Designing a Nanobody Against an Archaeal GIY-YIG Nuclease Family Protein

The target is a GIY-YIG nuclease family protein from a Candidatus Bathyarchaeota archaeon.

Target sequence: MKKKFVYIHISSLGDDVRIVSVSSTLPNAMGKTAKFMERHELDKGYRLNAIEKWEQNSESELPEEIWEYKFTRIDKPKRWVSSKEKRQLTS

Starting nanobody, numbered sequentially along the chain rather than by an antibody scheme: EVQLVESGGGQVETGGSLRLSCQASGSGFSYYYMAWFRQRPGKEREFVATISSVDDDTTYGSSVKGRFTISRDNAKSTVYLQMNSLKPEDTAVYYCYAQRGLKISWGQGTQVTVSS

All structures and binding effects described here are computed, and none is measured.

Does changing the binder's serine 52 to arginine, aspartate 55 to tyrosine and tyrosine 97 to phenylalanine make it a better binder in the model? Result: No, a far worse one, with no reliable pose. In the starting CDR2 loop, Ser52 hydrogen bonds to the target's Glu68, while Asp55 lies near that same acid and forms a salt bridge with the target's Lys70. Tyr97, in CDR3, only grazes the target. Crowding at position 52 and loss of the salt bridge are both plausible causes.

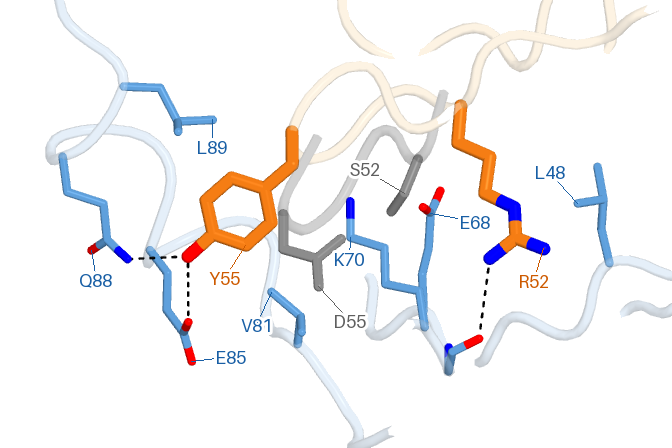
Aspartate 55 to tyrosine and serine 52 to arginine near the target's Glu68 and Lys70, with old side chains gray, new ones orange and target residues blue. In every panel, a dashed line is a polar contact in that particular model; some don't hold up in repeat predictions, and the text doesn't count them.

Is the variant with tyrosine 97 to alanine and arginine 100 to histidine predicted to lose affinity? Result: Yes, a great deal, and its placement becomes uncertain. The binder's Arg100 reaches from CDR3 to hydrogen bond with the backbone of the target's Glu61 and lie against Leu62. Histidine may be too short to do this, though removing the ring at position 97 could also matter.

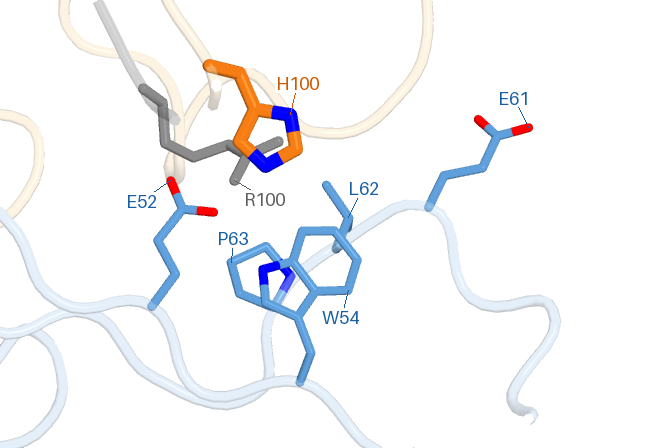
Arginine 100 to histidine, with the target's Glu61, Leu62 and Pro63.

Good or bad for predicted binding: tyrosine 31 to asparagine with serine 52 to aspartate? Result: Bad, and no dependable pose emerges. The binder's Tyr31, in CDR1, rests on the target's Leu62 and Ser83, and asparagine offers much less surface. Aspartate at 52 would put a negative charge where serine bonds to the target's Glu68. Either could be responsible.

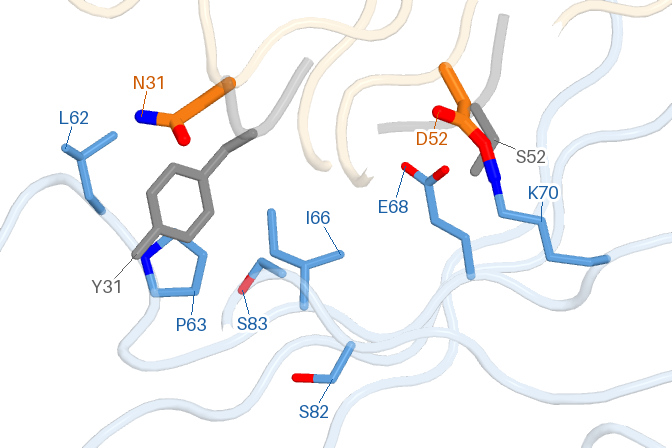
Serine 52 to aspartate and tyrosine 31 to asparagine, with the target's Leu62, Glu68 and Ser83.

Do serine 53 to alanine and glycine 101 to leucine make a better binder in the model? Result: Yes, they do. In CDR3, Gly101 offers only a backbone hydrogen bond to the target's Glu52, whereas leucine packs against Ile8 and Ile10 on a target strand. In CDR2, Ser53 merely brushes the target's Lys86, while Ala53 makes a backbone hydrogen bond to Glu68. The binder's Tyr33 also gains a hydrogen bond to the target's Glu52. Covering two hydrophobic side chains is an appealing explanation, but the substitutions are not tested apart. Both carry forward in the best design so far.

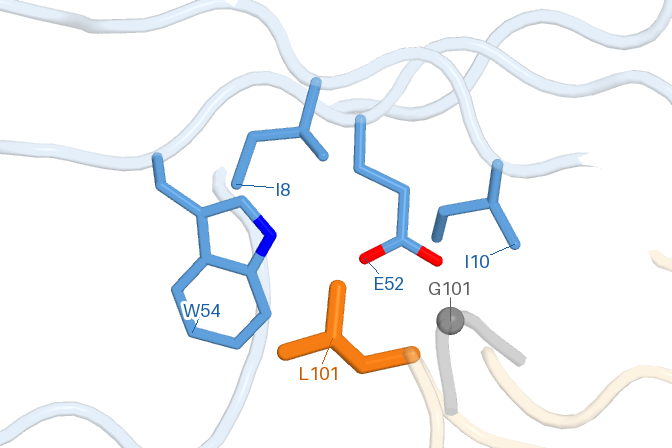
Glycine 101 to leucine, with the target's Ile8, Ile10, Glu52 and Trp54.

Does the tyrosine 33 to histidine variant lose predicted affinity? Result: Yes, affinity is lost in the model. In the best design so far, this CDR1 tyrosine touches the target's Leu48, Ala50 and Ile66 and hydrogen bonds to Glu52. Histidine keeps only Leu48, and contacts elsewhere shift, with the binder's Tyr97 gaining a hydrogen bond and Ser52 losing one. The smaller ring probably covers this patch less well.

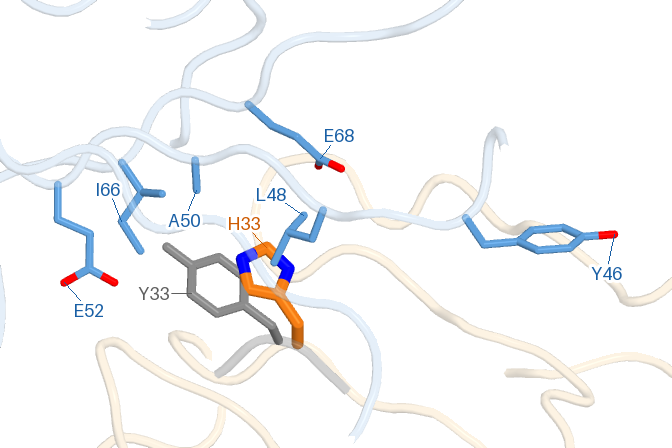
Tyrosine 33 to histidine, with the target's Leu48, Ala50, Glu52 and Ile66.

Good or bad for modelled binding: tyrosine 31 to histidine, threonine 50 to phenylalanine and serine 52 to tyrosine? Result: Very bad. His31 keeps the target's Pro63 and Ile66 but loses Leu62, and Phe50 trades the target's Tyr46 for Leu48. Tyr52 gives up serine's hydrogen bonds to the target's Glu68 and Lys70, instead lying against them and Leu48 and bonding to the backbone of Arg47. Those lost bonds may matter, but with so much new contact in their place, the size of the drop is not well explained.

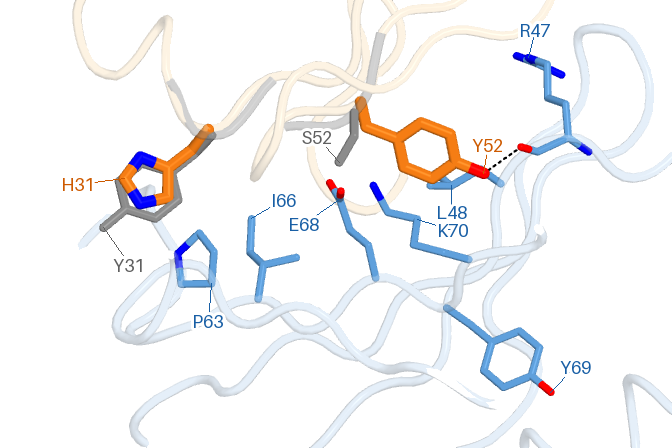
Serine 52 to tyrosine and tyrosine 31 to histidine, with the target's Arg47, Pro63, Ile66, Glu68 and Lys70.

Do glycine 28 to tyrosine, tyrosine 33 to histidine and isoleucine 104 to valine improve predicted binding? Result: Yes, they do. Gly28, in CDR1, scarcely reaches the target's Leu62, whereas tyrosine lies against Glu61 and Leu62 and hydrogen bonds to Glu61. His33 again touches only the target's Leu48. Val104, in CDR3, keeps the target's Val17 but lets go of Asp15. Elsewhere, the binder's Tyr97 bonds to the backbone of the target's Gly14, and Ala53 loses its backbone bond.

Since His33 alone is a setback, the gain probably comes from the other substitutions, with the new ring at 28 the likelier source. All three carry forward in the best design so far.

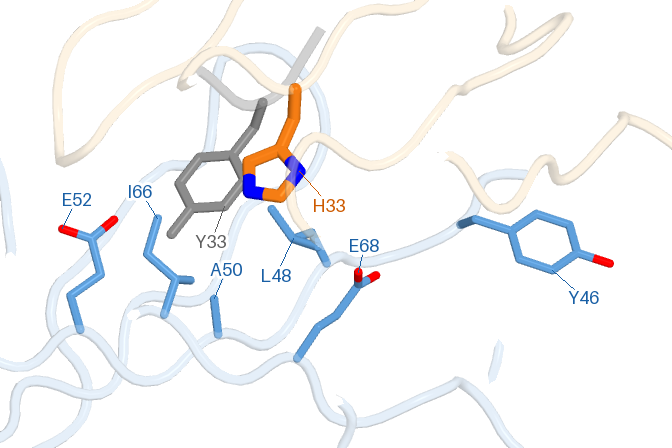
Tyrosine 33 to histidine, with the target's Tyr46, Leu48, Glu52 and Ile66.

Is the tyrosine 31 to lysine variant expected to lose affinity? Result: Yes, predicted affinity falls. The binder's Tyr31 lies on the target's Leu62 and Pro63, and lysine retains only Leu62. The binder also loses the hydrogen bond from Tyr28 to the target's Glu61 and a salt bridge from Asp56 to the target's Lys86. A flexible, charged chain seems a poor replacement for tyrosine on this nonpolar loop surface.

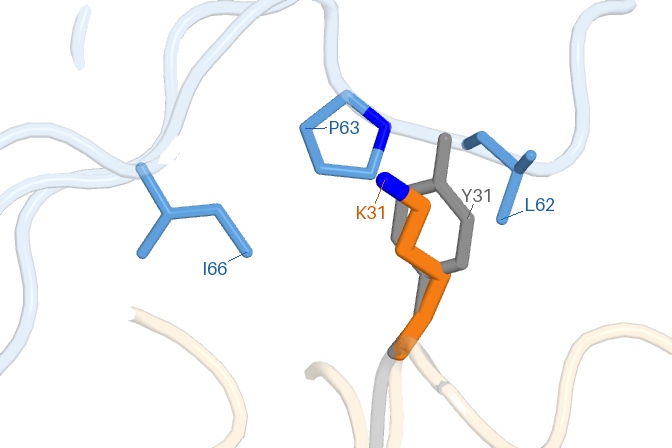
Tyrosine 31 to lysine, with the target's Leu62, Pro63 and Ile66.

Good or bad for computed binding: serine 52 to leucine, valine 54 to lysine and aspartate 57 to glutamate? Result: Very bad, with no trustworthy pose. All three lie in CDR2. Leucine cannot make serine's hydrogen bond to the target's Glu68. Val54 nestles among the target's Ile66, Glu68, Val81, Ser82 and Ser83, where lysine may not fit. Glutamate keeps the charge of Asp57 but lengthens its reach, which could disturb the salt bridge to the target's Lys70. Their effects cannot be separated.

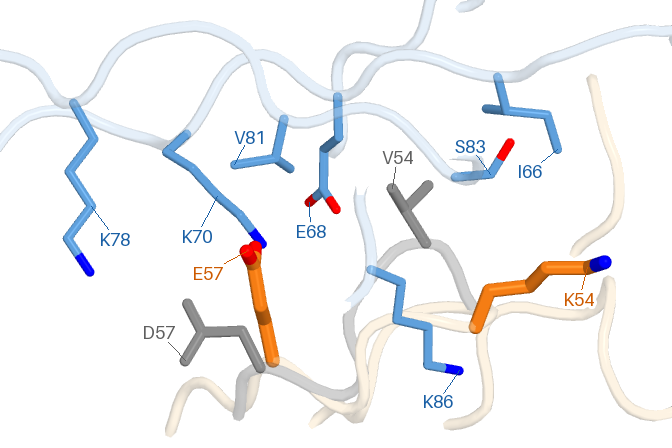
Valine 54 to lysine and aspartate 57 to glutamate, laid onto the earlier design's pose, with the target's Ile66, Glu68, Lys70 and Val81.

Do serine 52 to threonine, tyrosine 97 to phenylalanine and leucine 102 to phenylalanine make a better binder in the model? Result: No, a far worse one, which cannot be placed with confidence. Threonine adds a methyl group beside the bond to the target's Glu68. Phe97 lacks the hydroxyl that presumably bonds to the backbone of the target's Gly14. Leu102, in CDR3, lies along the target strand formed by Val17, Arg18 and Ile19, where a rigid ring may sit badly. Even conservative substitutions can be costly together.

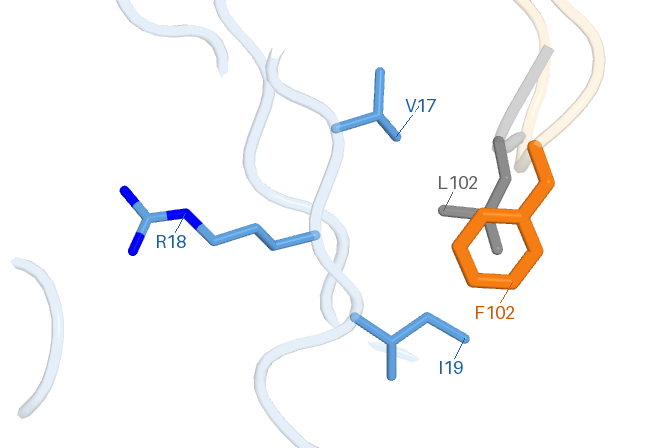
Leucine 102 to phenylalanine, with the target's Val17, Arg18 and Ile19.

Does the leucine 102 to asparagine variant lose modelled affinity? Result: Yes, it does. Leucine contacts the target's Val17, Arg18 and Ile19, while asparagine touches only Ile19. The two side chains have similar shapes, so the comparison suggests that this stretch of strand prefers a nonpolar partner to an amide.

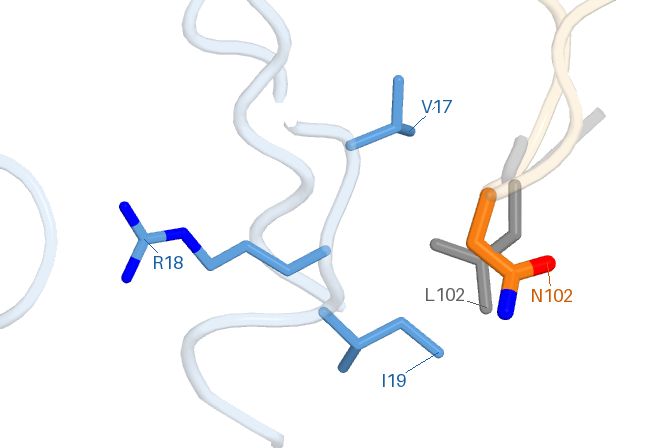
Leucine 102 to asparagine, with the target's Val17, Arg18 and Ile19.

Good or bad for predicted binding: valine 104 to aspartate? Result: Very bad, and the model finds no convincing pose. The binder's Val104 rests on the target's Val17, as isoleucine does in the starting design. Aspartate would bring a charge to that hydrophobic contact, close to the target's negatively charged Asp15. Both features probably count against it.

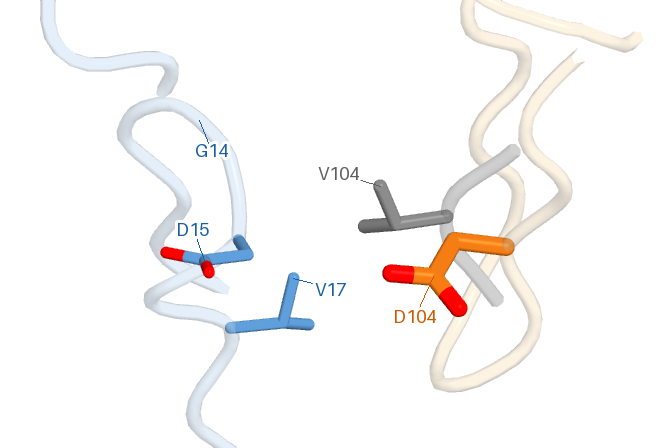
Valine 104 to aspartate, with the target's Gly14, Asp15 and Val17.

Do valine 54 to lysine and leucine 102 to tryptophan give a better predicted binder? Result: No, a far worse one, without a reliable pose. Lysine again replaces the compact valine beside the target's Ile66 and Val81, and tryptophan is much bulkier than the leucine against the target's Val17 and Ile19. Both sites may be short of room, though neither substitution is tried alone.

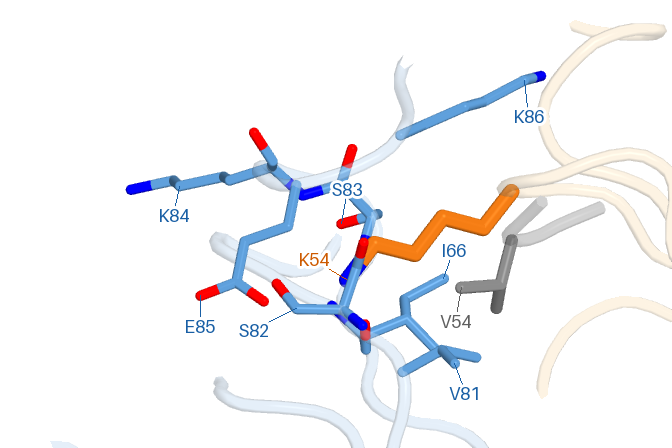
Valine 54 to lysine, laid onto the earlier design's pose, with the target's Ile66, Val81, Ser82 and Ser83.

Is the variant with tyrosine 28 to aspartate and tyrosine 31 to phenylalanine predicted to lose affinity? Result: Yes, by a wide margin. Asp28 still touches the target's Leu62 but loses both the packing and the hydrogen bond with Glu61, whose charge may repel it. Phe31 also keeps the target's Leu62, exchanging Pro63 for Arg87. Aspartate is the more drastic change, but the loss belongs to the pair.

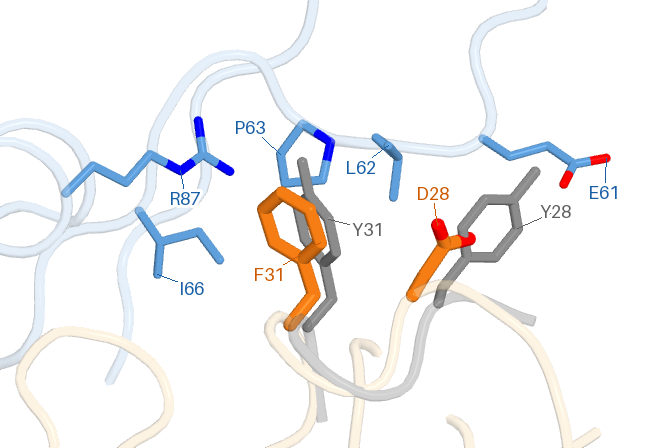
Tyrosine 31 to phenylalanine and tyrosine 28 to aspartate, with the target's Glu61, Leu62, Pro63 and Arg87.

Good or bad for modelled binding: tyrosine 97 to valine with leucine 101 to valine? Result: Very bad, and the binder's position is left in doubt. Valine at 97 cannot supply tyrosine's side-chain bond to the backbone of the target's Gly14. Leu101 now packs on the target's Ile10 and Trp54, and a shorter side chain may fall short of them. CDR3 could thus be losing its hold in two places.

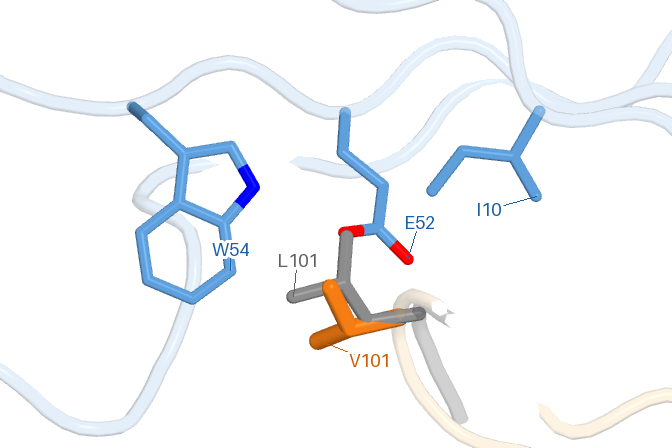
Leucine 101 to valine, with the target's Ile10, Glu52 and Trp54.

Does valine 54 to aspartate make this a better binder in the model? Result: No, a far worse one, with no credible pose. Here the valine is replaced on its own, so the loss traces to this position. Aspartate would sit against the target's nonpolar Ile66 and Val81 and beside the like charge of Glu68. Since both lysine variants also fare badly, the site seems to want a compact, uncharged side chain.

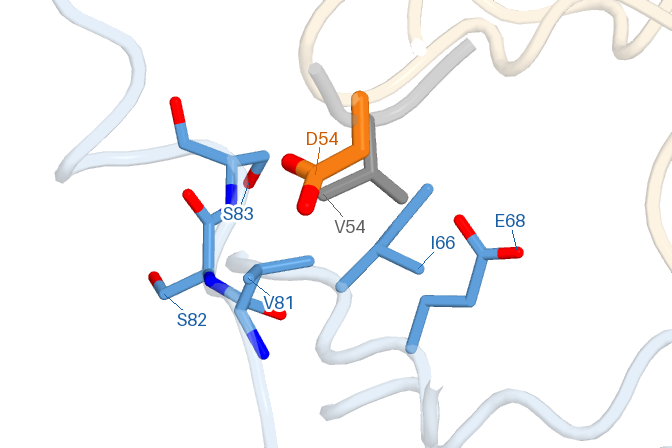
Valine 54 to aspartate, laid onto the earlier design's pose, with the target's Ile66, Glu68 and Val81.

Does the leucine 101 to phenylalanine variant lose predicted affinity? Result: No, it gains affinity in the model. Leucine touches the target's Ile10 and Trp54, and phenylalanine keeps both while also reaching Ile8. The broader ring probably covers this hydrophobic patch more fully. As the only substitution, it earns the credit and carries forward.

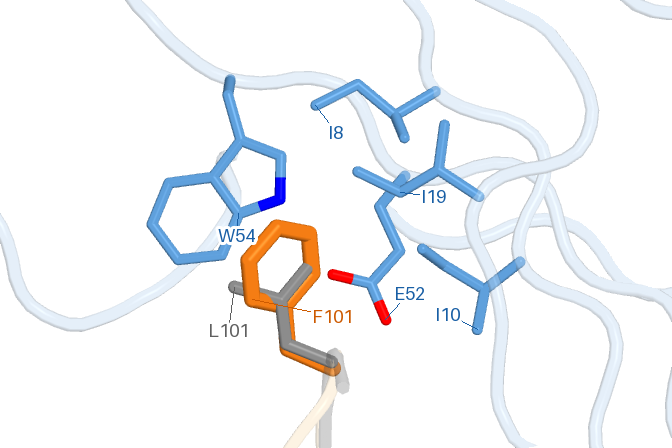
Leucine 101 to phenylalanine, with the target's Ile8, Ile10 and Trp54.

That variant is the best design overall. It differs from the start by glycine 28 to tyrosine, tyrosine 33 to histidine, serine 53 to alanine, glycine 101 to phenylalanine and isoleucine 104 to valine. It is predicted to bind far better than the starting nanobody, although confidence in its modelled interface is only moderate.

Final sequence: EVQLVESGGGQVETGGSLRLSCQASGSYFSYYHMAWFRQRPGKEREFVATISAVDDDTTYGSSVKGRFTISRDNAKSTVYLQMNSLKPEDTAVYYCYAQRFLKVSWGQGTQVTVSS

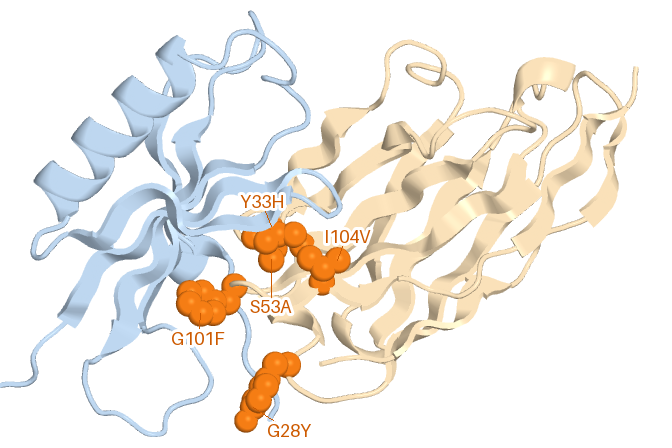
The whole final complex, with the target pale blue, the binder pale orange and side chains that differ from the start as orange spheres.

What, then, does this target want from a binder? The predictions favor hydrophobic cover of its strands by CDR3: phenylalanine at binder position 101 against the target's Ile8, Ile10 and Trp54, leucine at 102 along Val17 to Ile19, and valine or isoleucine at 104 on Val17. They favor a compact valine at 54 beside the target's Ile66 and Val81, and tyrosines at 28 and 31 on the target loop from Glu61 to Pro63. At 33, tyrosine does better than histidine in the only direct comparison, even though the final design carries histidine.

The predictions also favor keeping the polar contacts: the binder's Ser52 with the target's Glu68, Asp55 and Asp57 with Lys70, Tyr97 with the backbone of Gly14, and Arg100 with the backbone of Glu61. This evidence is weaker, since those residues change only alongside others. The clearest things to avoid are aspartate at 54 or 104, lysine at 31 and asparagine at 102, each of which lowers predicted binding by itself. Larger side chains at 52 and aromatic rings at 102 appear only in variants that fare worse, so they also call for caution.